A tryptophan on a helix of the GST C-terminal domain of human elongation factor 1-gamma offered a broad ring for a binder to rest against. Around it, this target presented a phenylalanine, several aliphatic side chains and a few polar groups.

Target sequence: TPEAAAQVVQWVSFADSDIVPPASTWVFPTLGIMHHNKQATENAKEEVRRILGLLDAYLKTRTFLVGERVTLADITVVCTLLWLYKQVLEPSFRQAFPNTNRWFLTCINQPQFRAVLGEVKLCEKMAQF

Starting nanobody: QVQLQESGGGLVQAGGSLRLSCAASGFLFRLYPMGWYRQAPGKEREFVAWIIGSSGTGYADSVKGRFTISRDNAKNTVYLQMNSLKPEDTAVYYCARLEPGEGKLIRYWGQGTQVTVSS

Here is the predicted structure of the unmutated complex.
Amino acid sequence: TPEAAAQVVQWVSFADSDIVPPASTWVFPTLGIMHHNKQATENAKEEVRRILGLLDAYLKTRTFLVGERVTLADITVVCTLLWLYKQVLEPSFRQAFPNTNRWFLTCINQPQFRAVLGEVKLCEKMAQF
Amino acid sequence: QVQLQESGGGLVQAGGSLRLSCAASGFLFRLYPMGWYRQAPGKEREFVAWIIGSSGTGYADSVKGRFTISRDNAKNTVYLQMNSLKPEDTAVYYCARLEPGEGKLIRYWGQGTQVTVSS
Repeated sequence: TPEAAAQVVQWVSFADSDIVPPASTWVFPTLGIMHHNKQATENAKEEVRRILGLLDAYLKTRTFLVGERVTLADITVVCTLLWLYKQVLEPSFRQAFPNTNRWFLTCINQPQFRAVLGEVKLCEKMAQF
Repeated sequence: QVQLQESGGGLVQAGGSLRLSCAASGFLFRLYPMGWYRQAPGKEREFVAWIIGSSGTGYADSVKGRFTISRDNAKNTVYLQMNSLKPEDTAVYYCARLEPGEGKLIRYWGQGTQVTVSS
């Protein structure tokens, strides 16, 4: 529907503008491709916490981001959060967001995601700088 | 699948400028951080610059203030504007798509474009 299509566009835009910058600011220094700035990292962690919390509340009563099936919205947001889940979101950090975690795991186990991503292992210990 | 094609390299005198382009295809371009790397003869490939989203950028110290990375999501293209070029900047420049994989950064490389800076 037009409403569902508009929601998909909104989520795709959200991923690009709101998720990618703090996710990259946190993750990239742990991979050695940019200088670690402690304040920038802490600011990014807090922004990620806020974003995961917004997703958690939204997903409390929903299986997927738009409607009742996987859409481009889910694919896009999962791909932008993948950096975080694989590198820095250790259990003690991510446990605050059970609905987001459930949704993420549901998505990566769908055929559409497994065909592209293969087996995904979640972070067990936050990557060091 | 993932294809990256660099262009814009060439021979330039010290103090000059060049603009490199990297055309990307086979993936959802705007969702991925992109980077430029370079490799001088006999040396390992080194980081030059990255771009995240529409404007988040970072640079190696050796090029900071002289090089500017940018991207055009409508054209699936990332750019490297290189000013005040020095002979030390001579290298093959590679575009890269950046993604996490198994606790490491995975880089998907282009074929490279030669930049030669003469004195």

Numbering ran sequentially along each chain and followed no antibody scheme. At the start, that tryptophan, target W83, touched binder P33 in CDR1 and binder P100 and L105 in CDR3, while binder W50 and I52 in CDR2 lay against target F28. Every structure and effect described here was computed, and none was measured. Each design was made from the best one so far, the incumbent, and compared with it.

## Design 1: P33A and G56T

Binder P33 rested on target F28 and W83, whereas G56 had no lasting contact. Together, P33A and G56T left the nanobody a far stronger predicted binder, and both were carried forward.

A33 only grazed W83, and T56 reached target V20. Binder W50 gained a hydrogen bond to the backbone of target I33, and P100 met target L82. Removing the proline may have let the loops settle while threonine added contact surface, but neither mutation was tested alone.

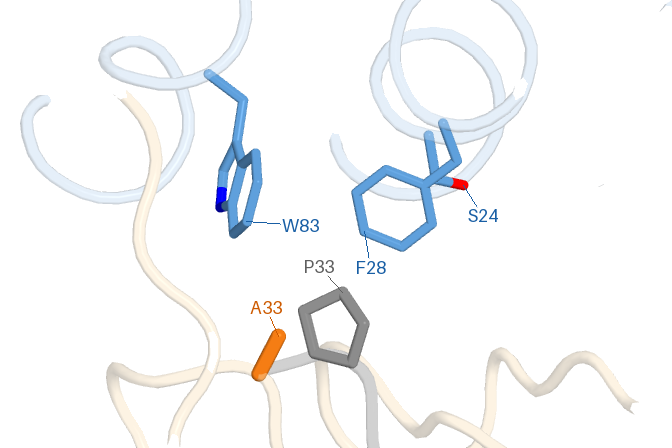
P33A beside target S24, F28 and W83, with the old side chain gray, the new one orange and target residues blue. Here and below, any dashes link polar atoms that lie close in one sampled model; the discussion ignores those that don't recur across predictions.

## Design 2: I52F

I52F put an aromatic ring in place of an isoleucine that touched target V20, F28 and W83. By the model's reckoning, the variant was a far stronger binder than the incumbent, which it replaced.

F52 kept those partners and added target T80, although binder W50 lost target M34. The larger, flat side chain probably filled this hydrophobic patch better and suited its aromatic neighbours.

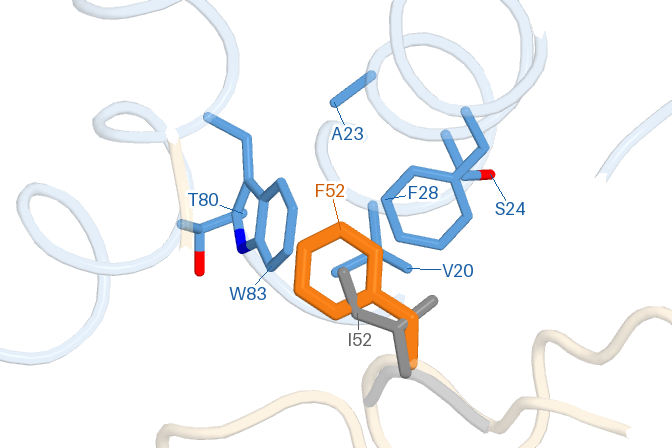
I52F among target V20, F28, T80 and W83.

## Design 3: K104S

K104S shortened a CDR3 lysine that had no regular partner on the target. Predicted binding was preserved in the mutant, and the incumbent stayed.

S104 brushed target L31. Binder L28 and A33 gained packing while binder L31 and L105 lost some, changes that may have cancelled out.

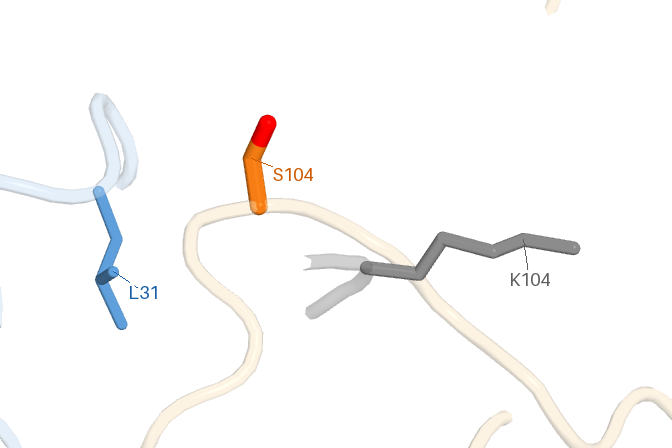
K104S near target L31, with the old binder laid onto the new pose.

## Design 4: F52W

F52W enlarged the ring lying against target V20, F28, T80 and W83. It left the nanobody about as good a binder in the prediction, and F52 was retained.

W52 additionally reached target A23 and S24. Binder L28 met target V116, but binder L31 lost target T76. The patch apparently had room for tryptophan, although phenylalanine already supplied the benefit of a ring.

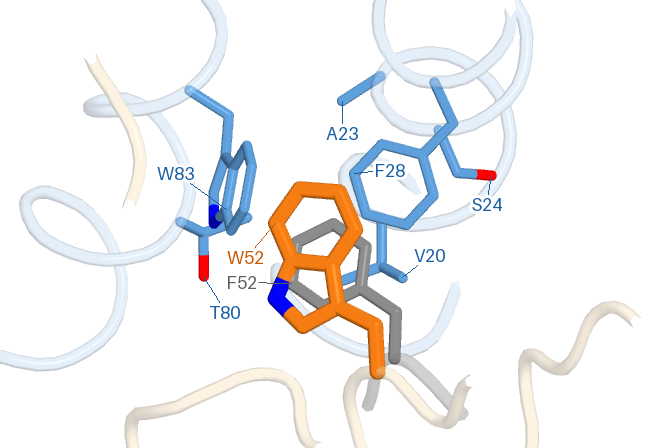
F52W among target V20, A23, S24, F28, T80 and W83.

## Design 5: S54P and K104S

S54P, paired with K104S at the unengaged lysine, replaced a serine that hydrogen-bonded to target D16 through both backbone and side chain. The model judged this variant about equal to the incumbent, and it was not adopted.

P54 packed against D16, S104 remained free, and binder R30 gained a hydrogen bond to target T76. Proline cannot donate hydrogen bonds, but the serine's may have been worth little in competition with water.

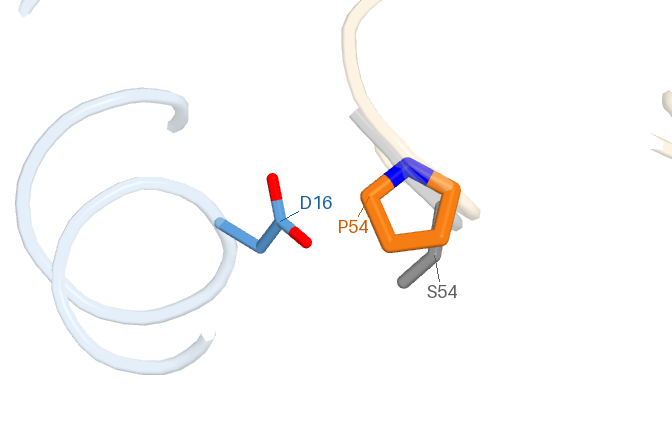
S54P beside target D16.

## Design 6: G53H

G53H added a side chain where glycine had only skimmed target D16 and V20. Predicted binding was diminished in this mutant, so glycine stayed.

H53 hydrogen-bonded to D16 and touched target T80, yet binder S54 lost its backbone bond to D16 and W50 lost target S24. Accommodating histidine probably disturbed CDR2 at a cost that the new contacts did not repay.

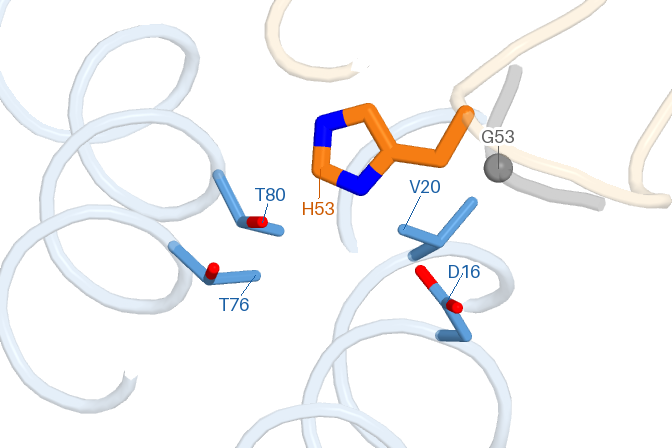
G53H near target D16, V20, T76 and T80.

## Design 7: S54P and E99D

S54P again removed the serine bonded to target D16, while E99D shortened a glutamate that grazed target W83. The pair left the nanobody an equally good predicted binder, and the incumbent stood.

P54 lay against D16, and D99 remained marginal to W83. Binder R30 bonded to target T76 as binder L31 withdrew from it, suggesting an exchange of contacts with little net effect.

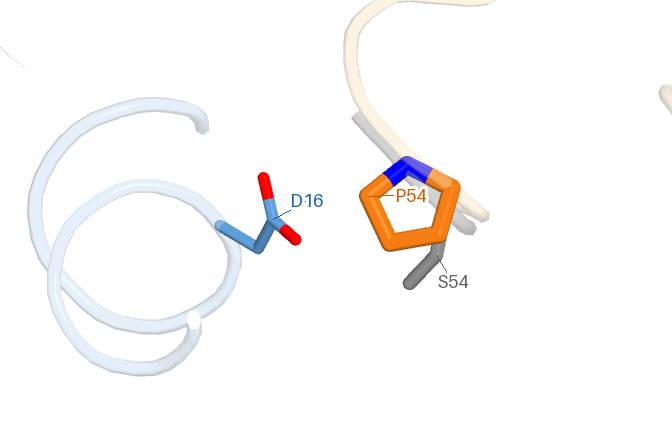
S54P next to target D16.

## Design 8: Y32F and S54P

Y32F removed the hydroxyl from a tyrosine in faint contact with target V116, and S54P replaced the hydrogen-bonding partner of target D16. By the model's reckoning, the variant bound slightly more strongly, and it became the incumbent.

F32 still only grazed V116, and P54 rested on D16. Binder R30 formed a salt bridge with D16, while F52 reached target S24 and P100 reached target K86. Since S54P had brought no gain in its other pairings, Y32F may have contributed, perhaps by subtly reseating the loops.

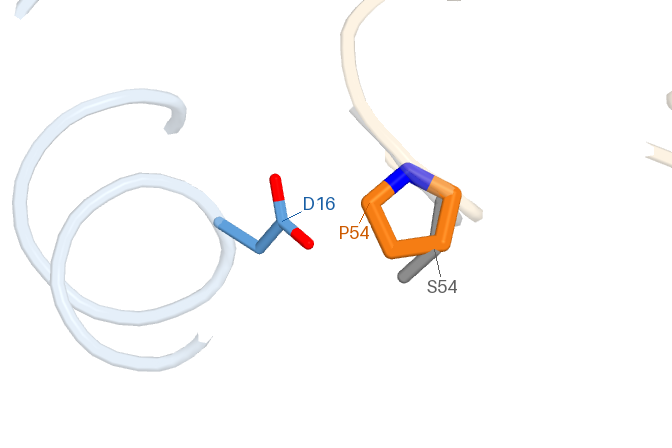
S54P and the neighbouring target residue D16.

## Design 9: G101N and L105V

G101N altered a glycine whose backbone bonded to target Q87, and L105V shortened a leucine spanning target L31, I33 and W83. The mutant's computed binding was diminished, and both mutations were dropped.

N101 merely brushed target K86 and Q87, and V105 held only target L31. Valine probably lacked the reach, and asparagine may have disfavoured the loop's shape. Either could have caused the decline.

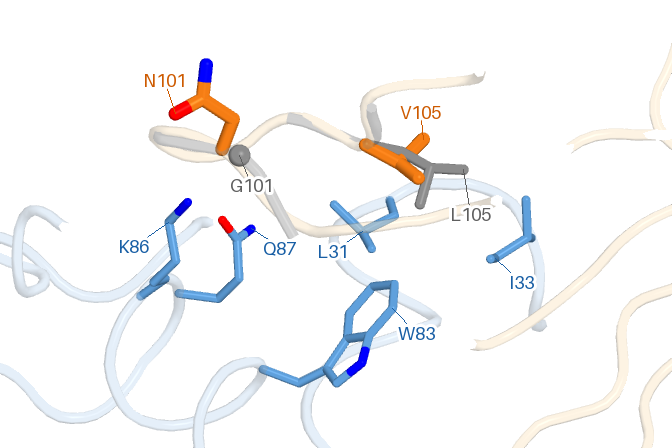
L105V and G101N near target L31, I33, W83, K86 and Q87.

## Design 10: P54K and P100Y

Binder P54 touched target D16, while P100 nestled among target L82, W83, K86 and Q87, its backbone bonded to K86. P54K and P100Y left the nanobody a far weaker predicted binder and were discarded.

K54 made a backbone hydrogen bond to D16. Y100 traded L82 for target L31 and added hydrogen bonds to K86 and Q87, but the binder lost its R30 salt bridge and the bond from D61 to target H35. The bulky tyrosine may have shifted the binder, or losing both prolines may have loosened its loops.

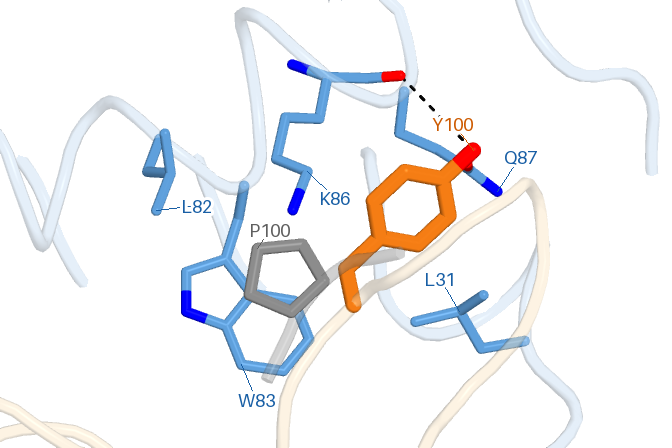
P100Y among target L31, L82, W83, K86 and Q87.

## Design 11: R30G and R107V

R30G removed the arginine paired with target D16, and R107V replaced one without a stable contact. The model rated the variant as good a binder as the incumbent, which was kept.

Neither new residue engaged the target, although binder F32 settled onto target V116. The salt bridge therefore seemed dispensable, as solvent-exposed ion pairs often are.

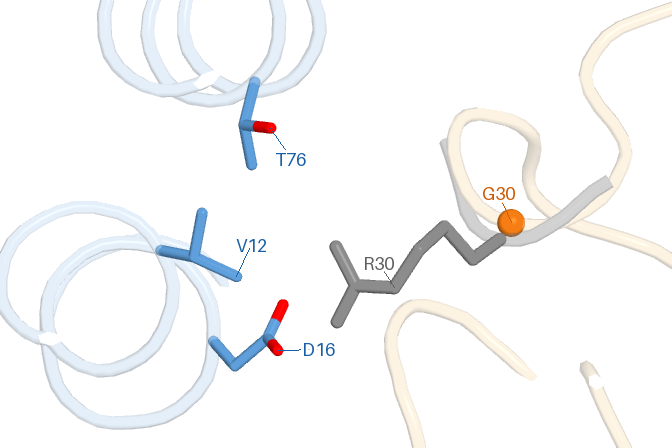
R30G near target V12, D16 and T76.

## Design 12: G53I and K104H

G53I placed a branched side chain at the glycine skimming target D16 and V20, while K104H changed a residue whose backbone now bonded to target Q87. Predicted binding was greatly diminished, and the mutant was set aside.

I53 made only glancing contacts, H104 lost the bond, and binder L31 and F47 lost packing. As with G53H, strain in CDR2 was plausible, although K104H could have shared the blame.

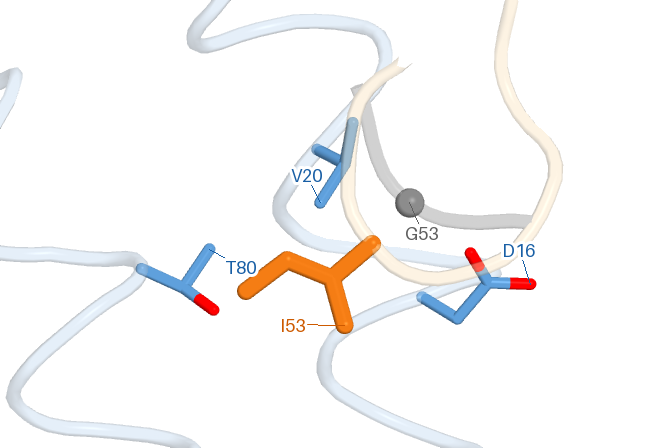
G53I near target D16, V20 and T80.

## Design 13: W50L and P100I

Binder W50 covered target S24, F28, I33 and M34 and bonded to the I33 backbone, while P100 sat against target L82, W83, K86 and Q87. W50L and P100I left the nanobody a weaker binder in the model, so neither was kept.

L50 retained only F28 and I33, whereas I100 preserved the proline's contacts and added target L31. This pointed tentatively to W50L, since leucine lacks both the breadth of the indole ring and its hydrogen bond donor.

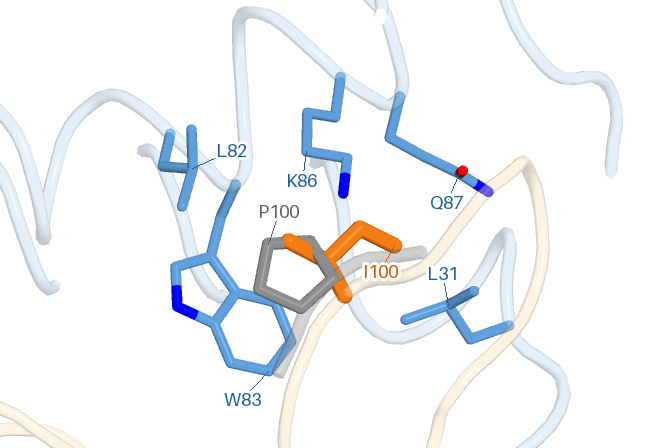
P100I among target L31, L82, W83, K86 and Q87.

## Design 14: G53R and P100Y

G53R and P100Y enlarged both the glycine beside target D16 and V20 and the proline against target L82, W83, K86 and Q87. By the model's reckoning, the variant was a far weaker binder than the incumbent, and it was rejected.

It could not be placed reliably on the target, so its contacts offered no explanation. Crowding was a possible cause, consistent with earlier enlargements at both positions.

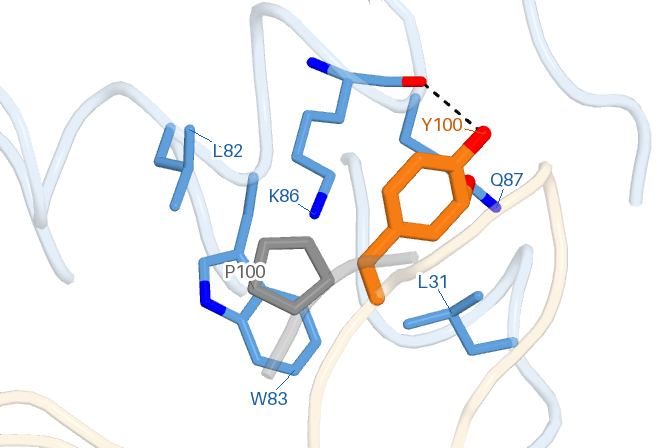
P100Y with target L31, L82, W83, K86 and Q87.

## Design 15: W50R

W50R introduced a charge where tryptophan had covered target S24, F28, I33 and M34. The mutant's predicted binding was sharply diminished, and W50 stayed.

The model found no trustworthy arrangement for the complex. A flexible, charged side chain was presumably a poor substitute for a broad ring on this largely nonpolar surface.

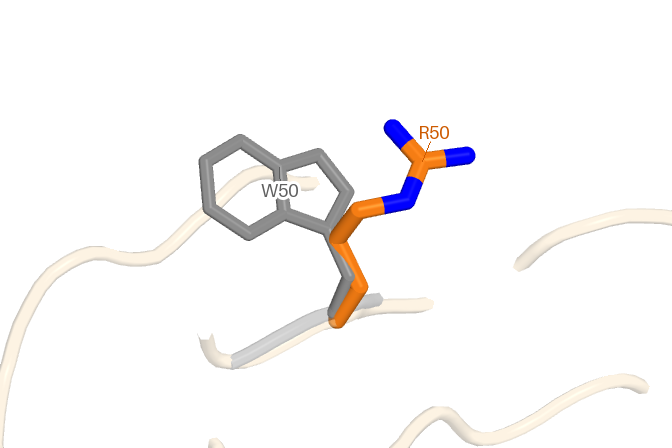
W50R with the old binder laid onto the new pose and no target residue close enough to be drawn.

## Design 16: E99D

E99D, this time alone, shortened the glutamate at the edge of target W83. It left the nanobody a weaker predicted binder and was not retained.

D99 still grazed W83, but binder P100 lost its packing and hydrogen bond with target K86, and binder E102 approached the like-charged target E119. CDR3 may have shifted unfavourably. The same mutation had been tolerated in design 7, so its effect seemed to depend on the surrounding sequence.

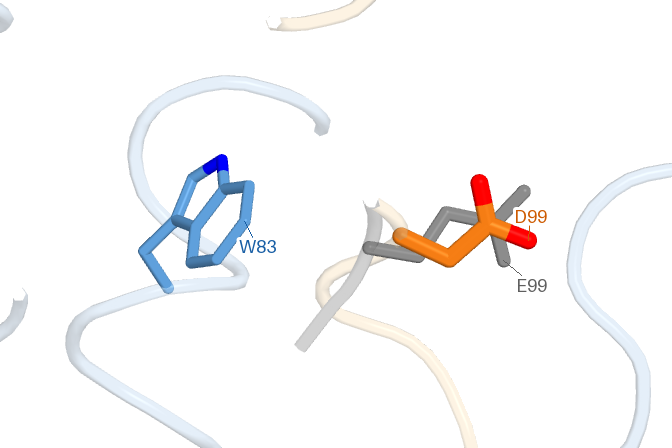
E99D beside target W83.

## What the predictions favoured

Design 8 was the best overall, carrying Y32F, P33A, I52F, S54P and G56T. It was predicted to bind far better than the starting nanobody, with a confidently modelled interface.

Final sequence: QVQLQESGGGLVQAGGSLRLSCAASGFLFRLFAMGWYRQAPGKEREFVAWIFGPSTTGYADSVKGRFTISRDNAKNTVYLQMNSLKPEDTAVYYCARLEPGEGKLIRYWGQGTQVTVSS

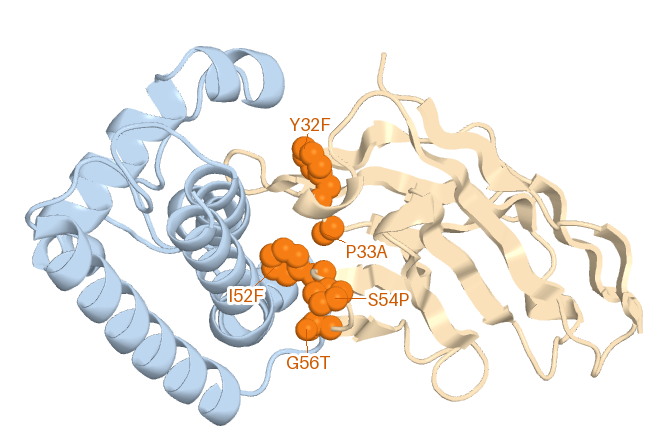
The final complex, with the target pale blue, the binder pale orange and side chains that differ from the start as orange spheres.

The predictions favoured aromatic side chains in CDR2 against the hydrophobic surface around target F28 and W83: tryptophan at binder position 50, and phenylalanine or tryptophan at 52. Binder A33 and T56 helped greatly as a pair, and F32 with P54 helped slightly. In CDR3, the preferred arrangement kept compact P100 and the longer L105 against target W83, glutamate at 99, and backbone hydrogen bonds from G101, G103 and K104 to target Q87.

The predictions argued against a bulky residue at binder position 53 or arginine at 50. From paired mutations only, they also argued against leucine at 50, enlarging P100 or G101, and shortening L105. The R30 salt bridge appeared optional, and extra hydrogen bonds did not by themselves improve predicted binding.